Researcher: The binder covers a largely helical surface of a DUF2267 domain-containing protein from Chloroflexota, where nonpolar side chains lie among charged ones.

The target is: MGRVINTDSPAKERNQWRRTVAEALRHLMSKKELDDEAKDLAALVVIGLRGISDTIERTVEPWEKRNYYLKADRFRLEWEWSGGAAHRMEATIKADKWQELPAQLAELMPHFADIRITKLMRSPETWAGCYRVLMGK

The starting design, a 63-residue minibinder, is: SIKYILELYKVPVSVIDDFEEKAKRNGGDDEDDEEGEEQFQWLVESSIKLLNLAVKIVEQAAQ

Here is the predicted structure of the unmutated complex.
């Protein structure tokens, strides 16, 4: 059984993942080589993008129960980039095609530009082992 | 590998172009848009860092 997810709204959980991904991006972009830590950070980005994407259906479910299907579909379109990016980046990492990673990171940057990070609050324990988890070890 | 570097450079330029287009729609010359300036600075700095990372990855692959 996975860790208990915060019982607050899916929007709050989405913002927590967005901040985690934003911090991971800042750490990853500061790496001077593709070492084990860089691979863990890239994996955390994938995991965080999945976290963002997984909140979308929980957000739209109440709207669909009230027949607000157009609103739900517009919201899905607004956020579908997160699931697509996660899927593509995971495939890139699993295929060991690291030369494609920087372009994928560049496409992500605008989605996180609104997040102000005055201090990096995530520690190395946050990303340690994420590459192993992503690769199924 | 030189083409990958040039493509990454084009991405930072396109981000700059998108930001300038948004500023024009808001009437431009907004001296109080401090959040917009911080976002722009972050995007520029991040693009430079991504270019450097791309070079390092290509160098490692060439070994």
């Amino acid at each position: 059984m996975g860790r208990v997810i915060n019982t607050d709204s899916p929007a709050k959980e989405r913002n927590q993942w967005r901040r985690t991904v934003a911090e991971a991006l800042r750490h990853l972009m500061s790496k001077k080589e593709l070492d084990d830590e860089a691979k863990d950070l890239a994996a955390l980005v994938v995991i965080g993008l999945r976290g963002i994407s997984d909140t979308i259906e929980r957000t739209v479910e109440p709207w669909e129960k009230r027949n607000y299907y157009l609103k739900a579909d517009r919201f899905r379109l607004e956020w579908e980039w997160s699931g697509g990016a996660a899927h593509r980046m995971e495939a890139t990492i699993k295929a060991d095609k690291w030369q494609e990673l920087p372009a994928q990171l560049a496409e992500l940057m605008p989605h996180f530009a609104d997040i102000r990070i005055t201090k990096l609050m995530r520690s190395p324990e946050t990303w340690a082992g994420c590459y192993r988890v992503l690769m199924g070890k | 590998s030189i083409k990958y570097i040039l493509e990454l450079y084009k991405v930072p330029v396109s981000v700059i172009d998108d930001f300038e287009e948004k500023a024009k729609r808001n009437g431009g010359d907004d001296e109080d848009d401090e959040e917009g300036e911080e976002q722009f600075q972050w995007l520029v700095e991040s693009s430079i860092k991504l270019l450097n990372l791309a070079v390092k990855i290509v160098e490692q692959a060439a070994q």

How do they meet?

Modeller: The binder's second helix makes most of the contacts, touching target residues that include Met29, Leu34, Pro102 and Met109, and its first helix adds others. All structures and outcomes here are computed predictions, not measurements, and real binding may differ.

Researcher: Taking the start as the working design, what does Q60M do, near the end of the second helix?

Modeller: Predicted binding is weaker. Binder Gln60 rests against target Leu34 and hydrogen bonds to its backbone. With methionine, the binder cannot be placed reliably. Methionine lacks the amide, so losing that bond is a plausible cause.

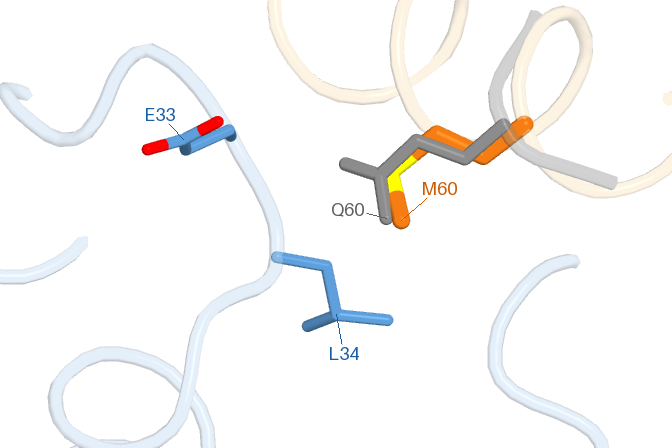
Q60M is shown with the old side chain in gray, the new one in orange, and target Glu33 and Leu34 in blue. Here and below, any dashes link polar atoms that lie close in one sampled model; the discussion ignores those that don't recur across predictions.

Researcher: What about L43H, earlier in that helix?

Modeller: The predicted effect is negative. Binder Leu43 lies against target Met109 and Ala113, both nonpolar. The variant's position is uncertain, but a polar histidine ring probably suits that patch less well than leucine.

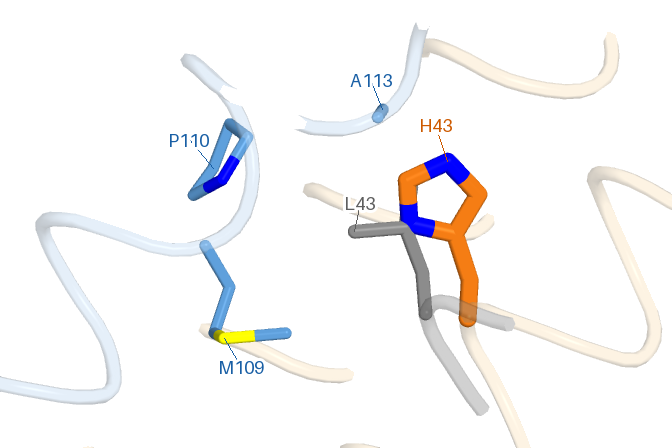
L43H appears beside target Met109, Pro110 and Ala113.

Researcher: How does K49A fare?

Modeller: It is computed to be unfavorable. Binder Lys49 leans on target Met29, a reminder that lysine has a long hydrocarbon stem as well as a charge. Alanine may be too short to replace it, though no dependable arrangement emerges to confirm this.

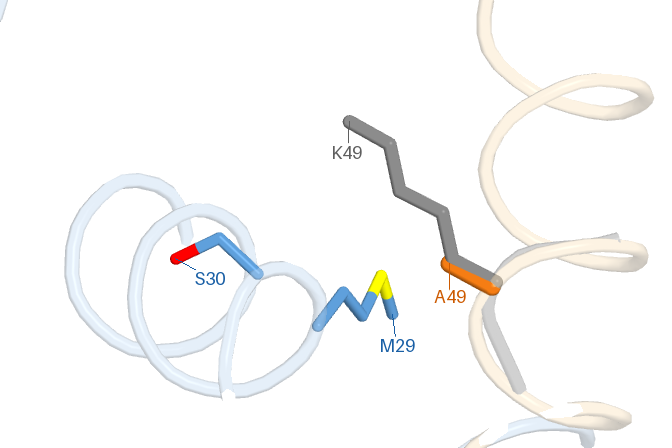
K49A is drawn with target Met29 and Ser30.

Researcher: And L50W, next door?

Modeller: That design is less likely to bind, by the model. Binder Leu50 nestles among target Met29, Leu105, Ala106 and Met109. Tryptophan leaves the complex poorly defined, perhaps because its rigid double ring is too bulky for this space.

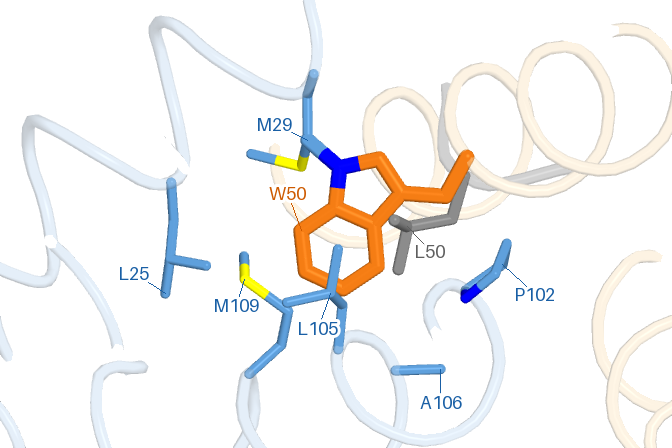
L50W is shown among target Leu25, Met29, Pro102, Leu105, Ala106 and Met109.

Researcher: What happens with S46T?

Modeller: It weakens predicted binding. Binder Ser46, in the second helix, sits against target Met29 and Met109. Threonine keeps the hydroxyl and adds a methyl branch, which might crowd them, but its contacts are too uncertain to read.

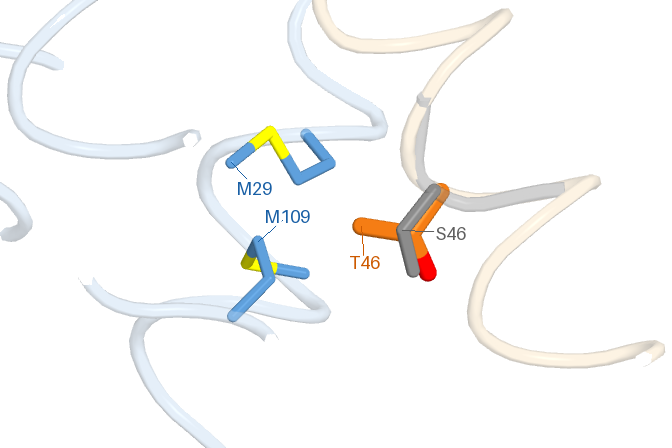
S46T appears with target Met29 and Met109.

Researcher: What does the I57A trial give?

Modeller: A negative predicted effect. Binder Ile57, late in the second helix, touches target Leu34, Trp98, Gln99 and Pro102. The alanine variant has no clear placement. Trimming the side chain likely removes much of the nonpolar surface that fills this site.

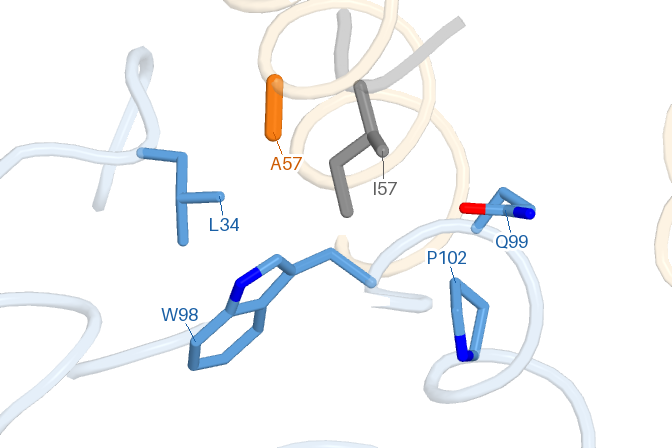
I57A is drawn with target Leu34, Trp98, Gln99 and Pro102.

Researcher: How about F40Y?

Modeller: Predicted binding is about the same. Neither binder Phe40 nor the tyrosine keeps a consistent contact with the target from this spot on the second helix, so the added hydroxyl seems to have nothing to engage. The working design keeps phenylalanine.

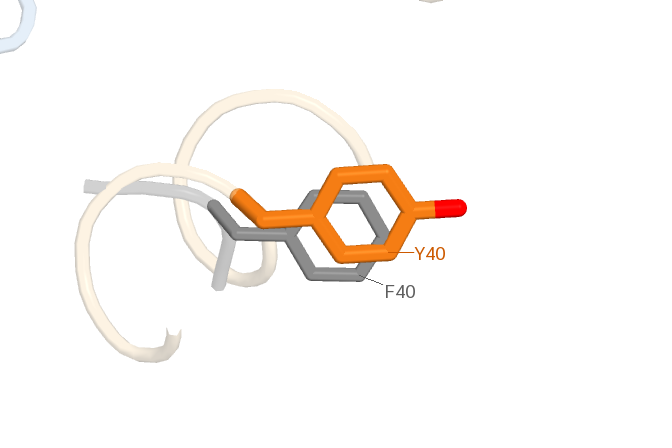
F40Y is shown with no target residue near enough to draw.

Researcher: What comes of A54N?

Modeller: The swap is computed to be unfavorable. Binder Ala54 meets the ring of target Pro102. Asparagine is larger, more polar and less suited to a helix. Any of these could matter, and the variant gives no trustworthy geometry to tell them apart.

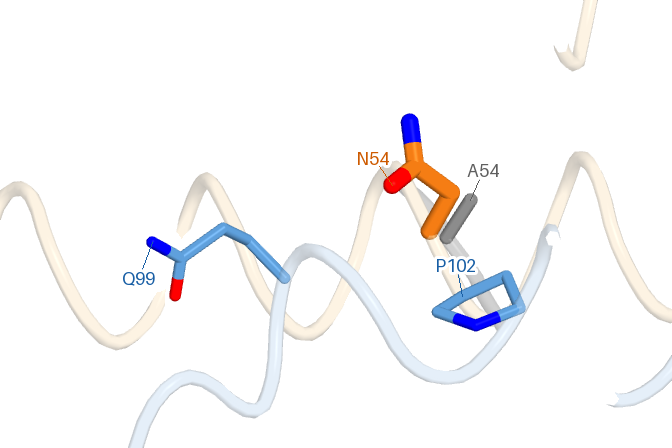
A54N appears beside target Gln99 and Pro102.

Researcher: Returning to binder Ser46, what does S46A do?

Modeller: By the model, it makes binding less likely. Serine's contacts with target Met29 and Met109 give way to an uncertain placement. Alanine is smaller than serine, so crowding cannot explain both this result and threonine's, and the contacts leave the cause open.

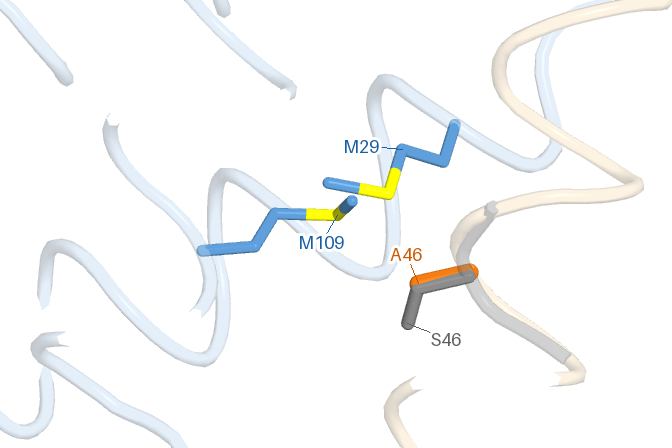
S46A is drawn with target Met29 and Met109.

Researcher: In the first helix, what about L8I?

Modeller: The predicted effect is neutral. Binder Leu8 lies against target Pro102 and Ala103, whereas isoleucine only grazes Ala103. This suggests that the exact fit here matters little. Leucine stays in the working design.

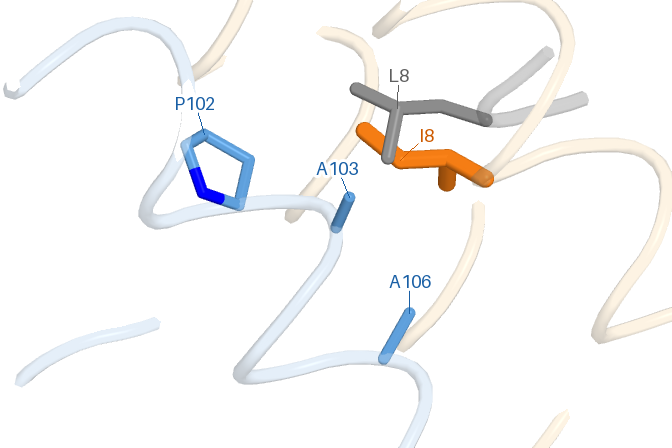
L8I is shown near target Pro102, Ala103 and Ala106.

Researcher: And L53F, in the second helix?

Modeller: Predicted binding comes out weaker. Binder Leu53 only brushes target Leu28, Lys31 and Leu105, yet with phenylalanine the binder's position becomes doubtful. A light contact apparently need not mean there is room for an aromatic ring.

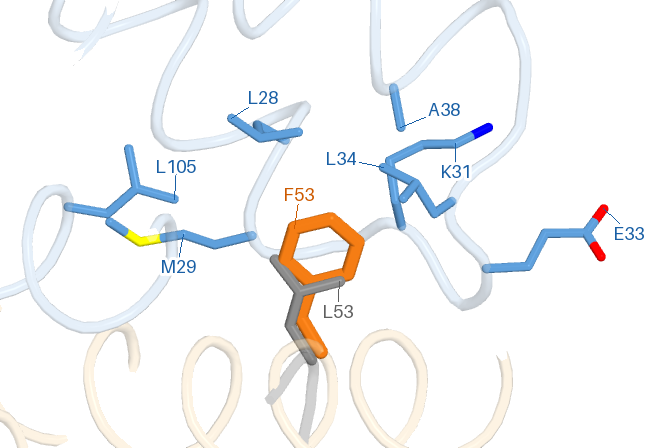
L53F appears among target residues including Leu28, Lys31, Glu33, Leu34 and Leu105.

Researcher: How does S46R turn out?

Modeller: It is computed to be strongly unfavorable. Where binder Ser46 fits against target Met29 and Met109, arginine brings a long, charged side chain, and no reliable complex results. Both the bulk and the cost of burying a charge probably count against it.

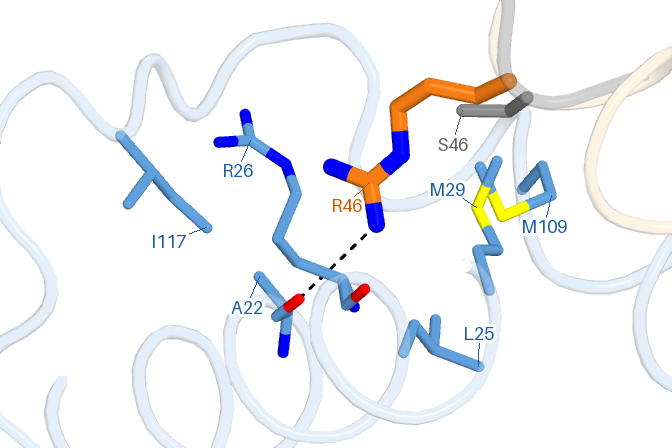
S46R is drawn with target Ala22, Leu25, Arg26, Met29, Met109 and Ile117.

Researcher: And S46G?

Modeller: Predicted binding is stronger, and S46G enters the working design. Binder Gly46 makes only faint contact with target Met29 and Met109, while binder Leu53 gains a contact with target Glu33. Having no side chain may let the helix settle differently. Since alanine is computed to be worse than serine, this looks particular to glycine, with no smooth trend in size.

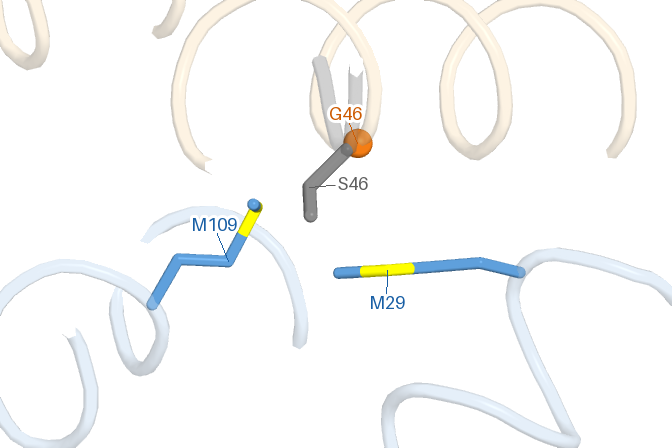
S46G is shown beside target Met29 and Met109.

Researcher: With binder Gly46 in place, what does L53F do?

Modeller: The predicted effect is again negative. Binder Leu53 now rests on target Lys31 and Glu33. Phenylalanine keeps Lys31 but trades Glu33 for Leu34, and the binder shifts on the target. The ring may force a less suitable seating, which would fit both trials of this swap.

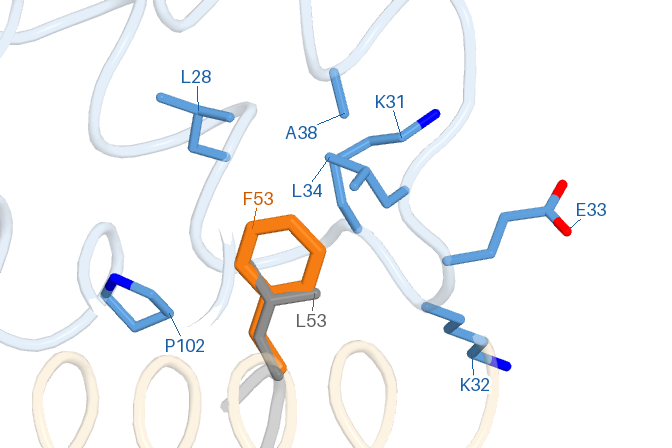
L53F appears with target residues including Lys31, Lys32, Glu33 and Leu34.

Researcher: What is the result for K49W?

Modeller: The design is far less likely to bind, by the model. Binder Lys49 lies along target Met29, but with tryptophan the interface cannot be made out with confidence. A broad, rigid ring may not fit where a slender, flexible chain does.

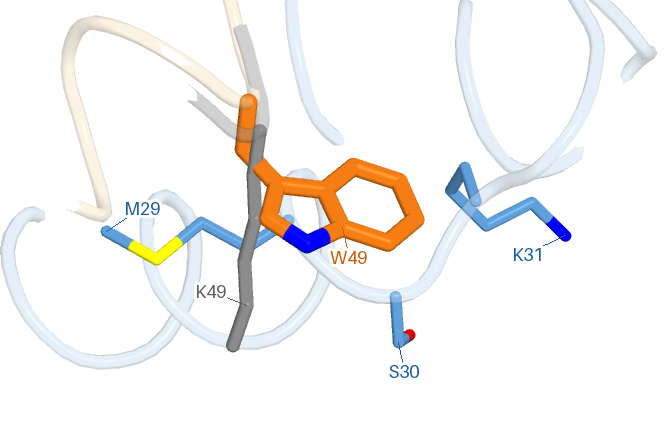
K49W is drawn near target Met29, Ser30 and Lys31.

Researcher: What about K49H?

Modeller: Predicted binding is weaker. Binder His49 keeps the contact with target Met29 and adds a hydrogen bond to its backbone, but binder Gln60 loses its bond to the backbone of target Leu34. The distant loss may outweigh the local gain. Taken with alanine and tryptophan, this suggests that lysine's reach and flexibility suit the position.

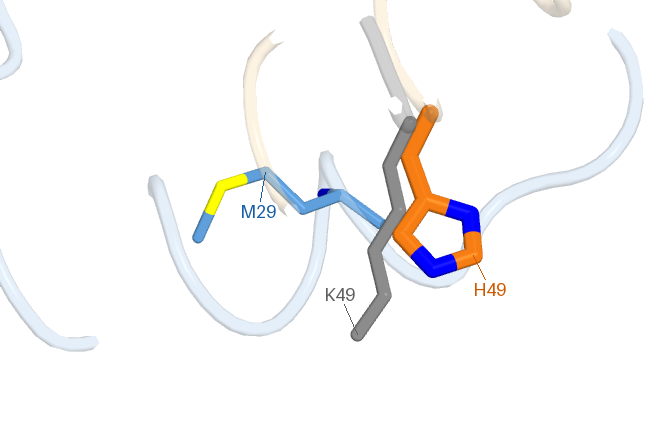
K49H is shown with target Met29.

Researcher: How does E38K fare, early in the second helix?

Modeller: Predicted binding is essentially unchanged. Binder Glu38 forms a salt bridge with target Arg116. Lysine still touches that arginine but brings a like charge close to it. The contacts do not explain why this is tolerated, though water may screen the charges. The working design keeps Glu38.

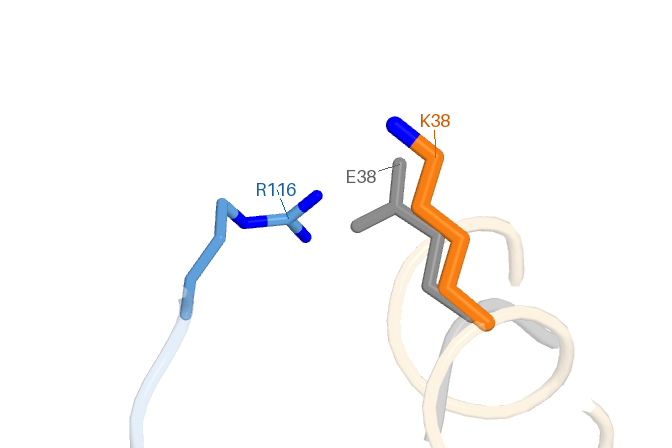
E38K appears beside target Arg116.

Researcher: What does P12L do, in the first helix?

Modeller: The predicted effect is large and positive, so the working design takes it on. Binder Pro12 has no consistent target contact, whereas leucine reaches target Ala106. Elsewhere, binder Ala61 gains a contact with target Gln99, and binder Leu53 loses the one with target Glu33. Leucine adds nonpolar surface and restores the backbone hydrogen bond donor that proline lacks, so better packing and a more regular helix may both contribute.

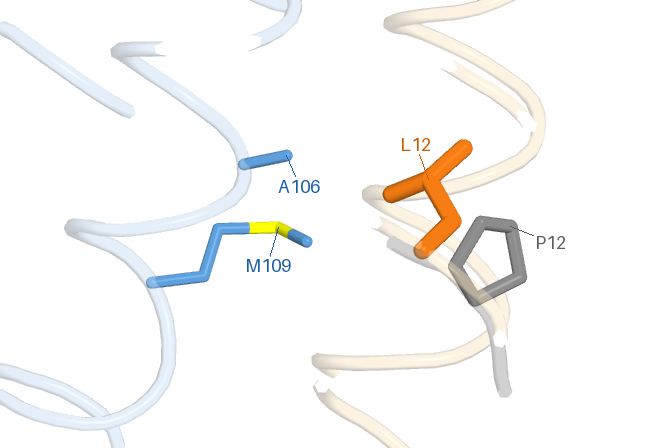
P12L is drawn with target Ala106 and Met109.

Researcher: Which design is best overall?

Modeller: The one carrying S46G and P12L. Its predicted binding is far stronger than the start's, and its interface is modelled with confidence.

Its sequence is: SIKYILELYKVLVSVIDDFEEKAKRNGGDDEDDEEGEEQFQWLVEGSIKLLNLAVKIVEQAAQ

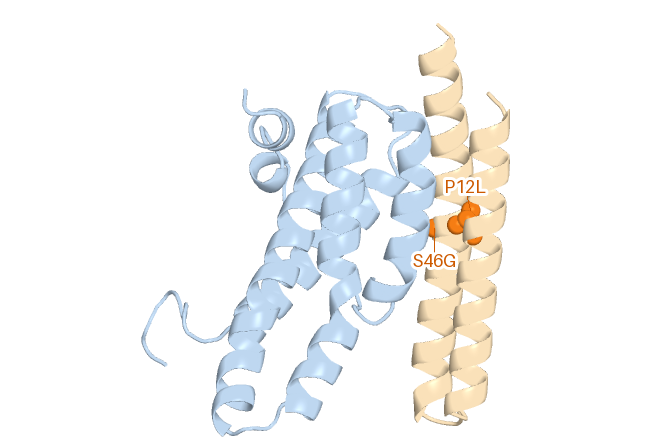
The whole final complex shows the target in pale blue and the binder in pale orange, with the S46G and P12L positions as orange spheres.

Researcher: What does this target want from a binder?

Modeller: The predictions favor a closely fitted, nonpolar helix face. Binder Trp42, Leu43 and Leu50 cover the patch around target Met29 and Met109, while a small Ala54 and a larger, branched Ile57 meet target Pro102. Glycine is the best of the residues tried at binder position 46, and leucine is preferred to phenylalanine at 53. On the first helix, Leu8, Leu12 and Val15 extend the cover from target Pro102 to Pro110, though the gain from Leu12 is seen only with Gly46 present.

Around that core, the predictions favor keeping binder Gln60, which bonds to the backbone of target Leu34, and binder Lys49, which in the final design touches target Met29 and hydrogen bonds to target Ser30. Binder Tyr4 also bonds to target Gln99, and binder Glu35 and Glu38 pair with target Arg116, although no swap tests Tyr4 or Glu35. Binder positions 8, 38 and 40 tolerate the swaps tried.

The predictions argue against proline at binder position 12, larger rings at 49, 50 or 53, polar replacements at 43 or 54, trimming 49 or 57 to alanine, and a long, charged side chain at 46.